Scientist: How does a nanobody grip a surface where charged groups sit right beside nonpolar patches, without burying a charge unpaired? The target is an SH3 domain-containing protein from a bony vertebrate.

Target sequence: MTNLSSVEQIEAIAKFDYVGRSPRELSFKKGASLLLYHRASEDWWEGRHNGVDGLIPHQYIVVQDLSGTAHI

Starting nanobody: QVQLVESGGGSVQAGGSLRLSCVASGDIDTLLIMGWFRQAPGKEREGVAALRIFSGRTYYADSVKGRFTVSLDNAKNTVYLQMNSLKPEDTALYYCAARTTLRPDPLSPEGYDYWGQGTQVTVSA

Here is the predicted structure of the unmutated complex.
């Protein structure tokens, strides 16, 4: 039997505007609310913005930690 | 529009190996996850293996861990399923699938928007 895994999401706030440079990258404005699903690499998250899933650059956001506390 | 074409299915004796291929074409630049699913007669379709395209991270059903390997050749837009140590219970119609969304779980069929026609794998005792 396969164990059910917990599905968690982390909230983040954009600290700068970002214009995606490839089709998989999300674009957003400073202050936008973002959902983070998976840290894909040192520089990138996989997440969601405005109903679209894609890549979000780590340096352009403030991650709300697992306890809901913002990282600055 | 995304088209997925599977190949590599066939019949093999228990303990044997097969390699499935799935070529993706069309508007593939926004795909985030590709996966392999299977359906045996009288059973629900189930996730077998999946791969996150950007990171390369893989996911496997417990029943195939250690025997099956999913991989991606980005240059050919082709995902593979290497199936080793095959058992009669692996007999099924195998489907390639792809999606532009990250949820639900990569092995859940409900998250996938694009499906191939399937390729039959038959493993005899």
């Amino acid at each position: 039997m396969t164990n059910l895994s917990s599905v968690e999401q982390i909230e983040a706030i954009a600290k700068f505007d970002y214009v995606g440079r490839s089709p998989r990258e999300l674009s957003f404005k400073k202050g936008a609310s973002l959902l983070l699903y998976h840290r894909a690499s040192e520089d990138w998250w996989e997440g969601r913005h405005n109903g679209v899933d894609g890549l979000i650059p780590h340096q352009y956001i403030v991650v709300q930690d697992l306890s809901g506390t913002a990282h600055i | 529009q995304v088209q997925l074409v599977e190949s590599g299915g066939g019949s093999v004796q228990a303990g044997g190996s097969l390699r499935l291929s799935c070529v993706a074409s069309g508007d593939i630049d926004t795909l985030l996850i590709m996966g392999w699913f299977r359906q045996a007669p009288g059973k629900e379709r189930e996730g077998v293996a999946a791969l996150r395209i950007f990171s390369g991270r893989t996911y496997y059903a417990d029943s195939v861990k250690g025997r099956f390997t999913v991989s991606l050749d980005n240059a050919k837009n082709t995902v593979y399923l290497q199936m080793n140590s095959l058992k009669p219970e692996d007999t099924a119609l195998y489907y390639c699938a792809a999606r532009t969304t990250l949820r639900p779980d990569p092995l859940s069929p409900e998250g996938y928007d694009y499906w191939g026609q399937g390729t039959q794998v038959t493993v005899s005792a």

Colleague: Its three binding loops, the CDRs, have to suit both kinds of chemistry. Every structure and outcome here is computed, not measured. Numbering runs sequentially along each chain, with no antibody scheme. Each variant is compared with the template, meaning the best design so far.

Scientist: In CDR1, the binder's Leu31 makes a backbone hydrogen bond to the target's Arg24. What does Leu31Tyr do?

Colleague: Computed binding goes down sharply, and the variant has no reliable placement on the target. A backbone bond doesn't require leucine, so the contacts don't explain this. The larger ring may disturb the loop's shape.

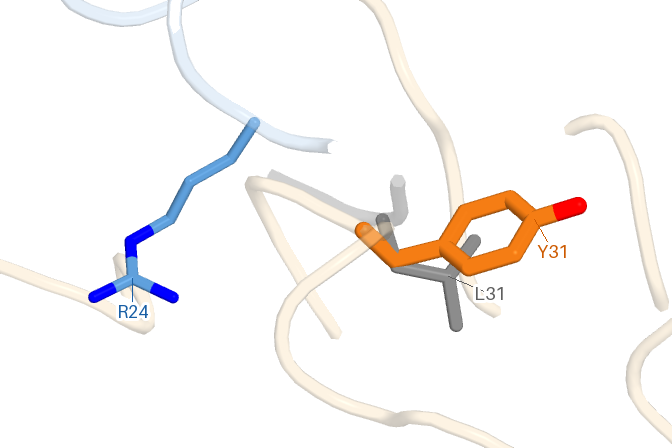
Leu31Tyr near the target's Arg24, with the old side chain gray, the new one orange and target residues blue. Dashes in these pictures mark polar contacts in a single prediction; the text goes by what most predictions agree on, which may be fewer bonds.

Scientist: The binder's Phe54, in CDR2, rests against the target's Ala40, Trp44 and Leu55. How about Phe54Trp?

Colleague: It is predicted to destabilize the complex severely, leaving no trustworthy pose. Tryptophan is still aromatic, but its double ring may be too large for this nonpolar patch.

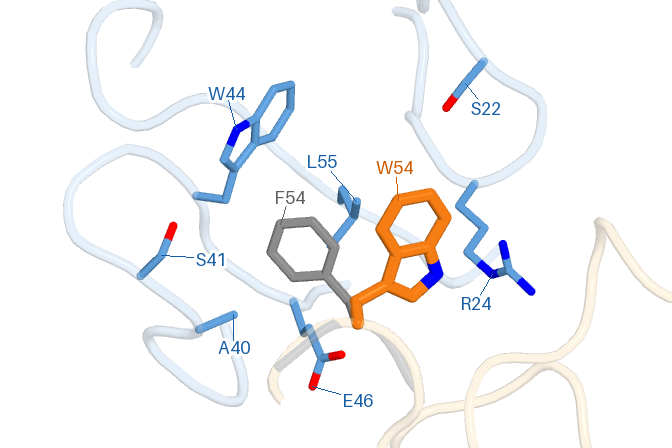
Phe54Trp laid onto the template's pose, with target residues including Ala40, Trp44 and Leu55.

Scientist: Leu102 in CDR3 contacts the target's Tyr37, Glu46, Gly47 and Asp53, and its backbone hydrogen-bonds to Asp53. What happens with Leu102Asp?

Colleague: The substitution is predicted to be very damaging, and no dependable binding arrangement emerges. It would put a negative charge beside two acidic target residues while removing nonpolar surface, and both are plausible costs.

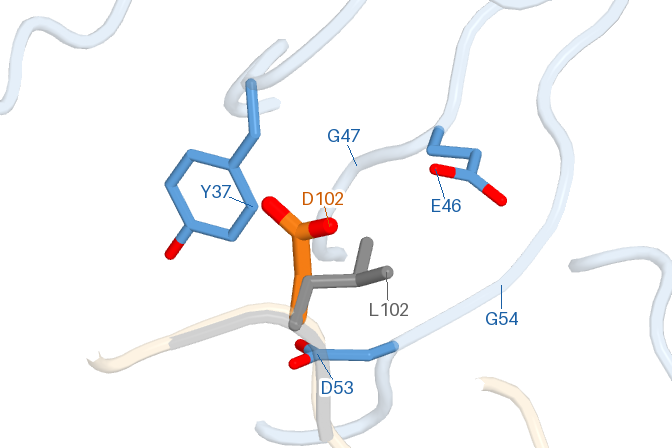
Leu102Asp laid onto the template's pose, with the target's Tyr37, Glu46, Gly47, Asp53 and Gly54.

Scientist: And Phe54Met, replacing the ring that meets the target's Ala40, Trp44 and Leu55?

Colleague: That variant is predicted to bind far more weakly, with its position uncertain. Methionine is nonpolar and flexible, so hydrophobicity alone seems insufficient. The flat, rigid ring probably matters.

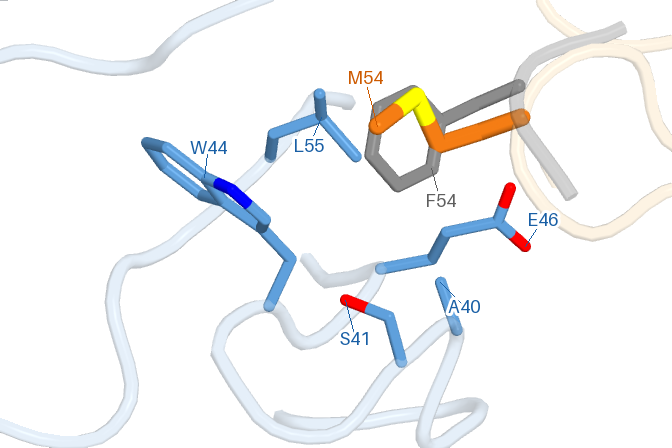
Phe54Met with target residues including Ala40, Trp44 and Leu55.

Scientist: Leu32 in CDR1 lies against the target's Arg24, Asp53 and Gly54. What about Leu32His?

Colleague: Computed binding goes down. His32 still meets Arg24 and Gly54, and it hydrogen-bonds to the backbone of Asp53. However, the binder's Asp29 loses its backbone bond to Arg24, Thr30 leaves the target's Pro23, and Leu102 leaves Gly47. The polar ring seems to gain its bond by unsettling its neighbors.

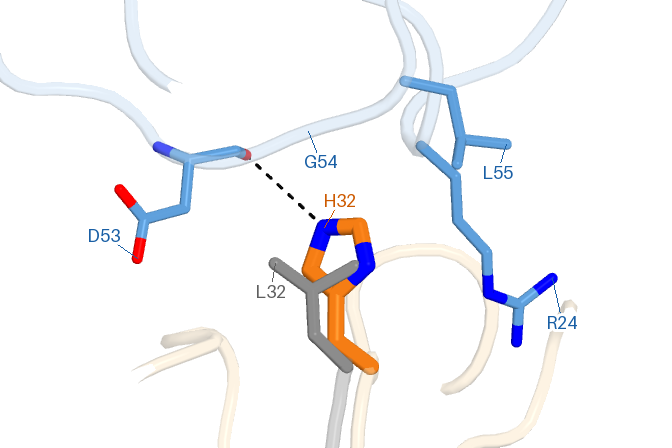
Leu32His with the target's Arg24, Asp53, Gly54 and Leu55.

Scientist: Take Asp29Tyr with Phe54Tyr. Asp29 contacts the target's Pro23 and makes that backbone bond to Arg24, while Phe54 covers the Ala40 patch.

Colleague: Together they are predicted to destabilize the complex greatly, and the docking becomes unreliable. A hydroxyl may be unwelcome on the nonpolar patch, or a ring may distort CDR1, but the two effects can't be separated.

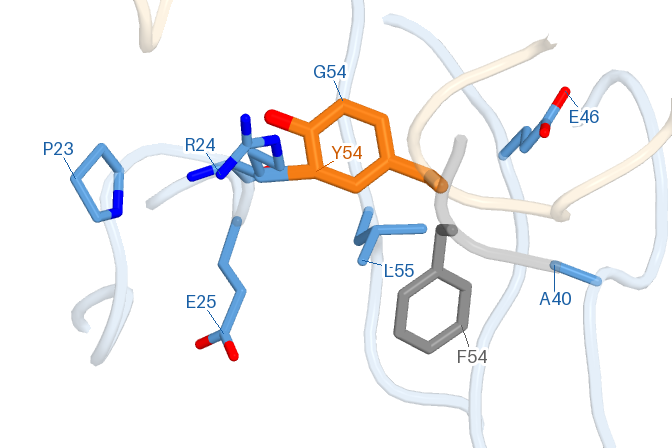
Phe54Tyr with target residues including Arg24, Ala40, Glu46 and Leu55.

Scientist: What about Ser55Leu with Thr101Ala? Ser55 in CDR2 sits against the target's Ala40, and Thr101 in CDR3 only grazes Asp53.

Colleague: Computed binding drops steeply, with no credible pose to inspect. Leucine could be crowded where a small serine fits, although the loss of the threonine could also contribute.

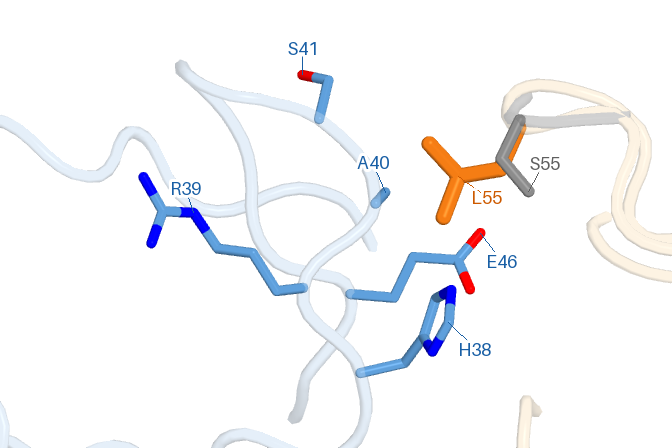
Ser55Leu laid onto the template's pose, with target residues including His38, Ala40 and Glu46.

Scientist: Thr100Arg and Asp105Lys come together in CDR3. Thr100 just brushes the target's Asp53, and Asp105 has no consistent partner. How does that variant fare?

Colleague: It is predicted to bind more tightly and becomes the template. Arg100 still only brushes Asp53, and Lys105 lightly touches the target's Glu8, but the binder's Arg103 now lies against Glu8 and forms a salt bridge with it. A more positive loop may suit this acidic neighborhood, though neither substitution can be credited alone.

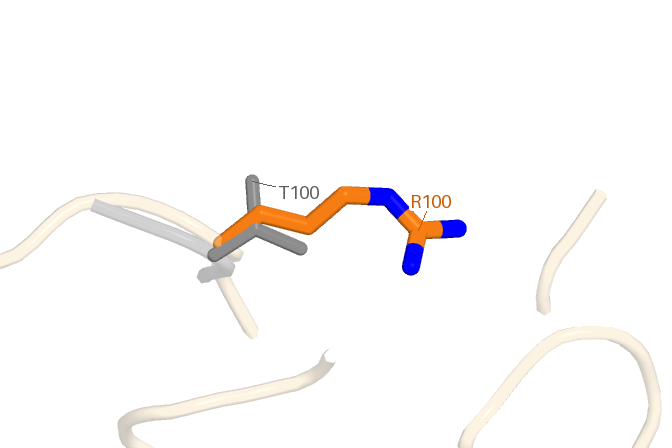
Thr100Arg, with no target residue close enough to be drawn.

Scientist: In CDR2, Ile53 skims the target's Arg24, and Phe54 meets Ala40, Trp44 and Leu55. What comes of Ile53Gln plus Phe54Ile?

Colleague: The pair is predicted to be highly damaging, and the nanobody's placement is uncertain. Losing the ring is a reasonable suspect, given the methionine result, but glutamine's share is unknown.

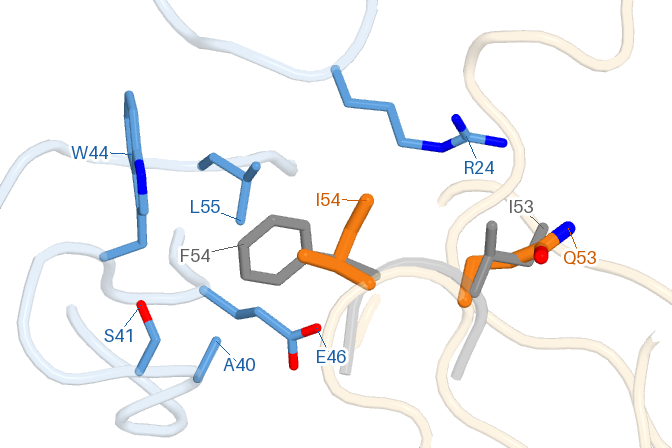
Phe54Ile and Ile53Gln with target residues including Arg24, Ala40, Trp44 and Leu55.

Scientist: Arg57, also in CDR2, makes no lasting contact with the target. Does Arg57Ser change anything?

Colleague: Computed binding goes up, and the substitution joins the template. Ser57 makes only glancing contact with the target's His38, and the salt bridge from the binder's Arg103 to Glu8 disappears, so the contacts don't account for the gain. Perhaps a long, charged side chain without a partner is a burden here.

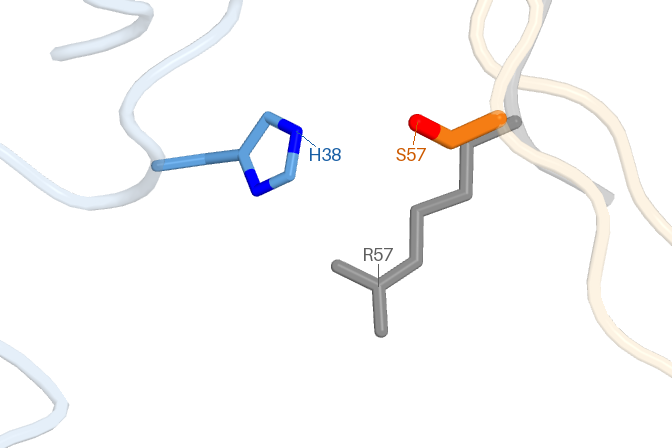
Arg57Ser beside the target's His38.

Scientist: What does Leu102Met do, where leucine meets the target's Tyr37, Glu46, Gly47 and Asp53?

Colleague: The variant is predicted to bind much more weakly. Met102 keeps the backbone bond to Asp53 and the other contacts, except for Gly47. That is a small visible change for so large a drop. Since aspartate also fares badly, this site may need both leucine's nonpolar character and its particular branched shape.

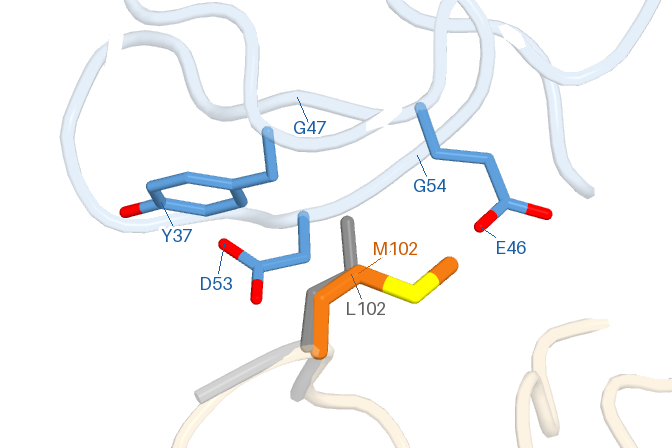
Leu102Met with the target's Tyr37, Glu46, Gly47, Asp53 and Gly54.

Scientist: Pro104 in CDR3 has no regular target partner. How about Pro104Leu?

Colleague: It is predicted to stabilize the complex, and it is carried forward. Leu104 settles against the target's Ser5 and Ser6. The binder's Arg103 trades its hydrogen bond to the backbone of Glu8 for a backbone-to-backbone bond with Val7. Lys105 gains a similar bond with Ser5, plus a hydrogen bond to the backbone of Leu4. Proline restricts the chain and lacks an amide hydrogen, so replacing it probably lets CDR3 line up with the target's N-terminal segment.

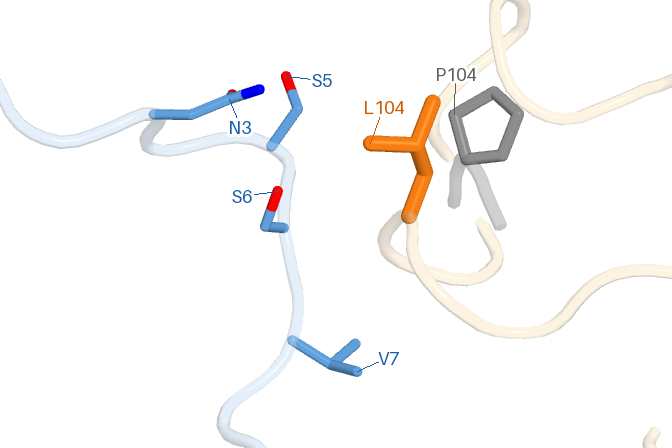
Pro104Leu with the target's Asn3, Ser5, Ser6 and Val7.

Scientist: And Phe54Leu, on the target's patch of Ala40, Trp44 and Leu55?

Colleague: Computed binding falls a long way, and no pose can be trusted. With tryptophan too large, perhaps, and both methionine and leucine lacking a ring, the patch appears selective for phenylalanine's size and flatness.

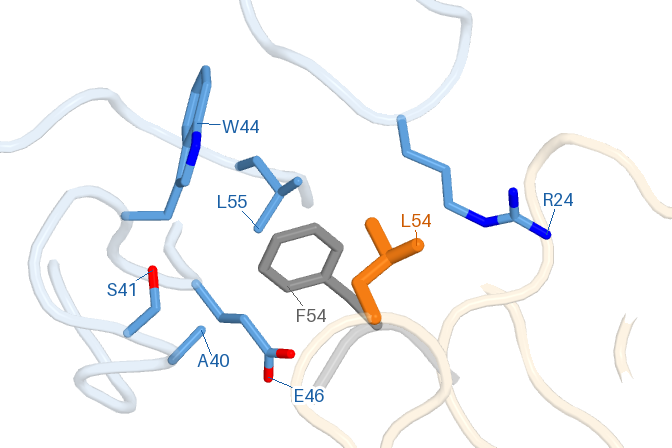
Phe54Leu with target residues including Ala40, Trp44 and Leu55.

Scientist: The binder's Leu104 now lies against the target's Ser5 and Ser6. What happens with Leu104Phe?

Colleague: That substitution is predicted to be strongly damaging. Phe104 keeps Ser5 but loses Ser6, and a new hydrogen bond from the binder's Glu110 to Ser5 doesn't compensate. The rigid ring presumably follows this segment less well than leucine does.

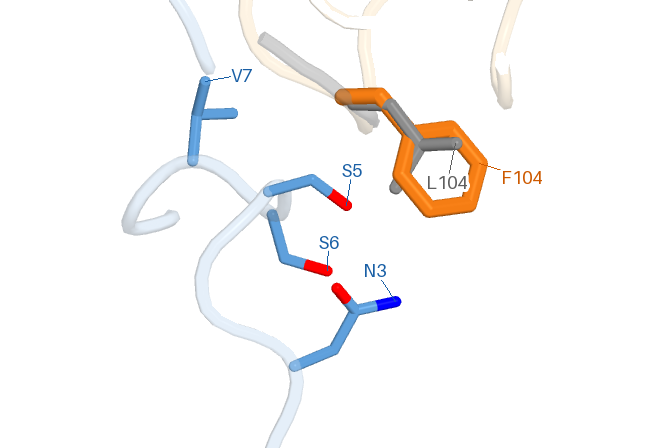
Leu104Phe with the target's Asn3, Ser5, Ser6 and Val7.

Scientist: Arg52 in CDR2 rests against the target's His38 and forms a salt bridge with Glu46. What about Arg52Lys?

Colleague: It is predicted to destabilize the complex considerably. Lys52 contacts Glu46 and keeps the salt bridge, but loses His38. The binder's Thr101 gains a hydrogen bond to Asp53, while Leu32, Ser55 and Leu102 lose the target's Gly54, Ala40 and Gly47, respectively. Charge alone seems inadequate: arginine's broad, flat guanidinium group may help seat all three loops.

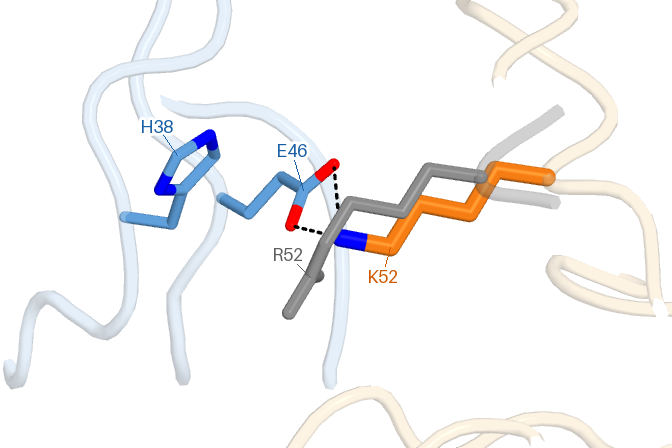
Arg52Lys with the target's His38 and Glu46.

Scientist: What does Ser55Val do, where the serine touches the target's Ala40?

Colleague: The variant is predicted to bind far more weakly and has no convincing pose. Here the substitution stands alone, so position 55 is sensitive in its own right. Branched nonpolar side chains may crowd the contact or strain the CDR2 turn, which would fit the earlier leucine variant too.

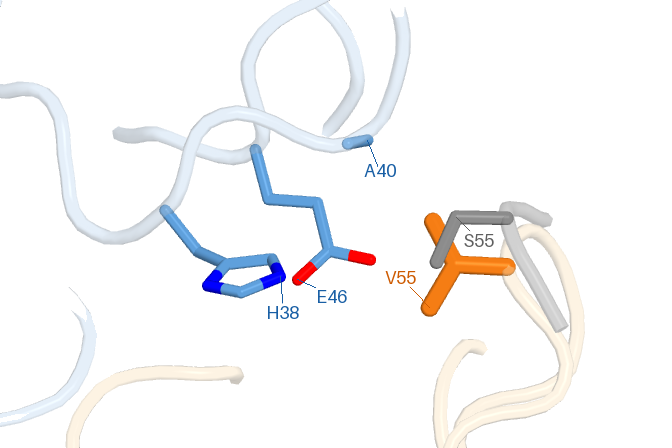
Ser55Val with the target's His38, Ala40 and Glu46.

Scientist: Tyr59 in CDR2 only just reaches the target's His38. How does Tyr59Phe compare?

Colleague: Computed binding goes down, and Phe59 has no persistent target contact. Only a hydroxyl is removed, so that group may supply the reach toward His38 or help organize the loop.

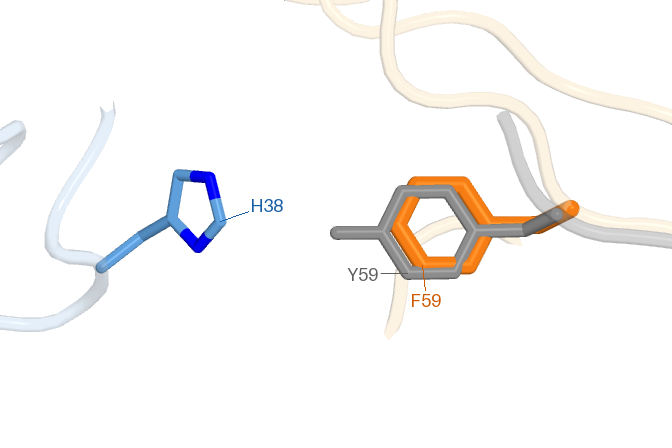
Tyr59Phe near the target's His38.

Scientist: And Thr101Asn, at the CDR3 position that grazes the target's Asp53?

Colleague: It is predicted to bind more weakly. Asn101 lightly touches the target's Arg48 as well as Asp53, but the binder's Leu102 loses Gly47 and Lys105 loses its bond to the backbone of Leu4. Threonine's branched side chain may help hold CDR3 in shape.

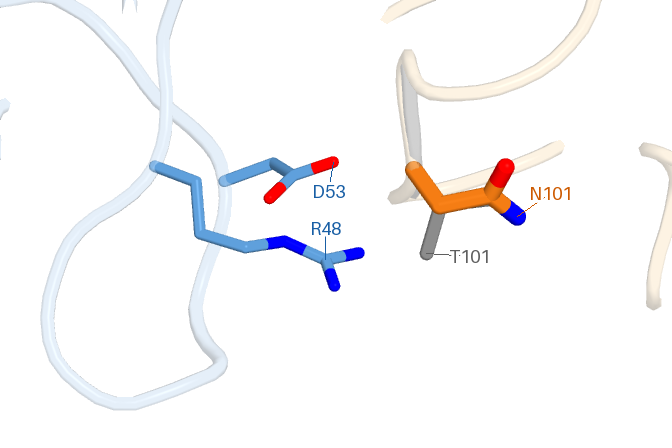
Thr101Asn with the target's Arg48 and Asp53.

Scientist: The binder's Lys105 contacts the target's Ser5 and Val7, and hydrogen-bonds to the backbones of Leu4 and Ser5. What about Lys105Phe?

Colleague: It is predicted to be tolerated, with binding about unchanged, so the template keeps lysine. Phe105 retains the contact and backbone-to-backbone bond with Ser5, while losing Leu4 and Val7. The main chain seems to matter more here than the positive charge.

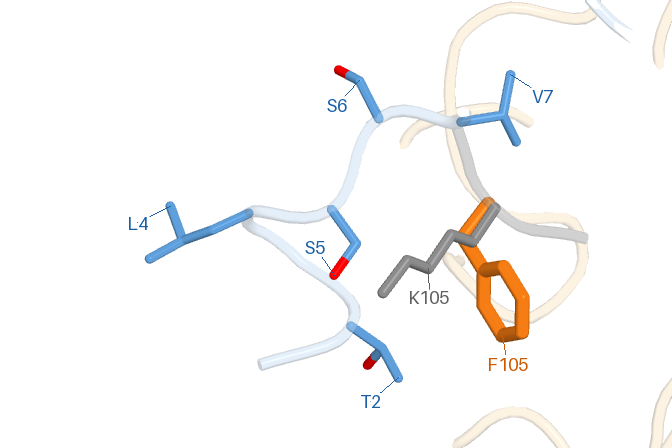
Lys105Phe with target residues including Leu4, Ser5 and Val7.

Scientist: Which design comes out best overall?

Colleague: The template carrying Arg57Ser, Thr100Arg, Pro104Leu and Asp105Lys. It is predicted to bind far more tightly than the starting nanobody, and its interface is modelled with confidence.

Final sequence: QVQLVESGGGSVQAGGSLRLSCVASGDIDTLLIMGWFRQAPGKEREGVAALRIFSGSTYYADSVKGRFTVSLDNAKNTVYLQMNSLKPEDTALYYCAARRTLRLKPLSPEGYDYWGQGTQVTVSA

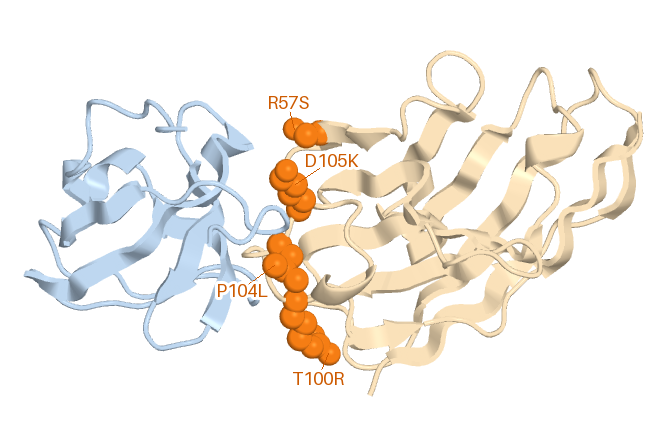
The whole final complex, with the target pale blue, the binder pale orange and side chains that differ from the start as orange spheres.

Scientist: So what does this target want from a binder?

Colleague: The predictions favor keeping a closely fitted core. That means phenylalanine at binder position 54 against the target's Ala40, Trp44 and Leu55, a small serine at 55, and arginine at 52 for His38 and Glu46. It also means leucine at 102 among Tyr37, Glu46, Gly47 and Asp53. CDR1 does best with leucines at 31 and 32 and its backbone bonds to the target's Arg24 intact. Tyr59 and Thr101 are worth keeping despite their light contacts.

The predicted gains come from positions that start with little or no contact: serine at 57, the paired Arg100 and Lys105, and leucine at 104, which appears to let CDR3 pair with the backbone of the target's N-terminal segment. Position 105 also accepts phenylalanine. The predictions argue against an acid at 102, proline or phenylalanine at 104, branched nonpolar side chains at 55, and even conservative-looking substitutions at 52, 54 and 102, where shape seems to count as much as chemical class.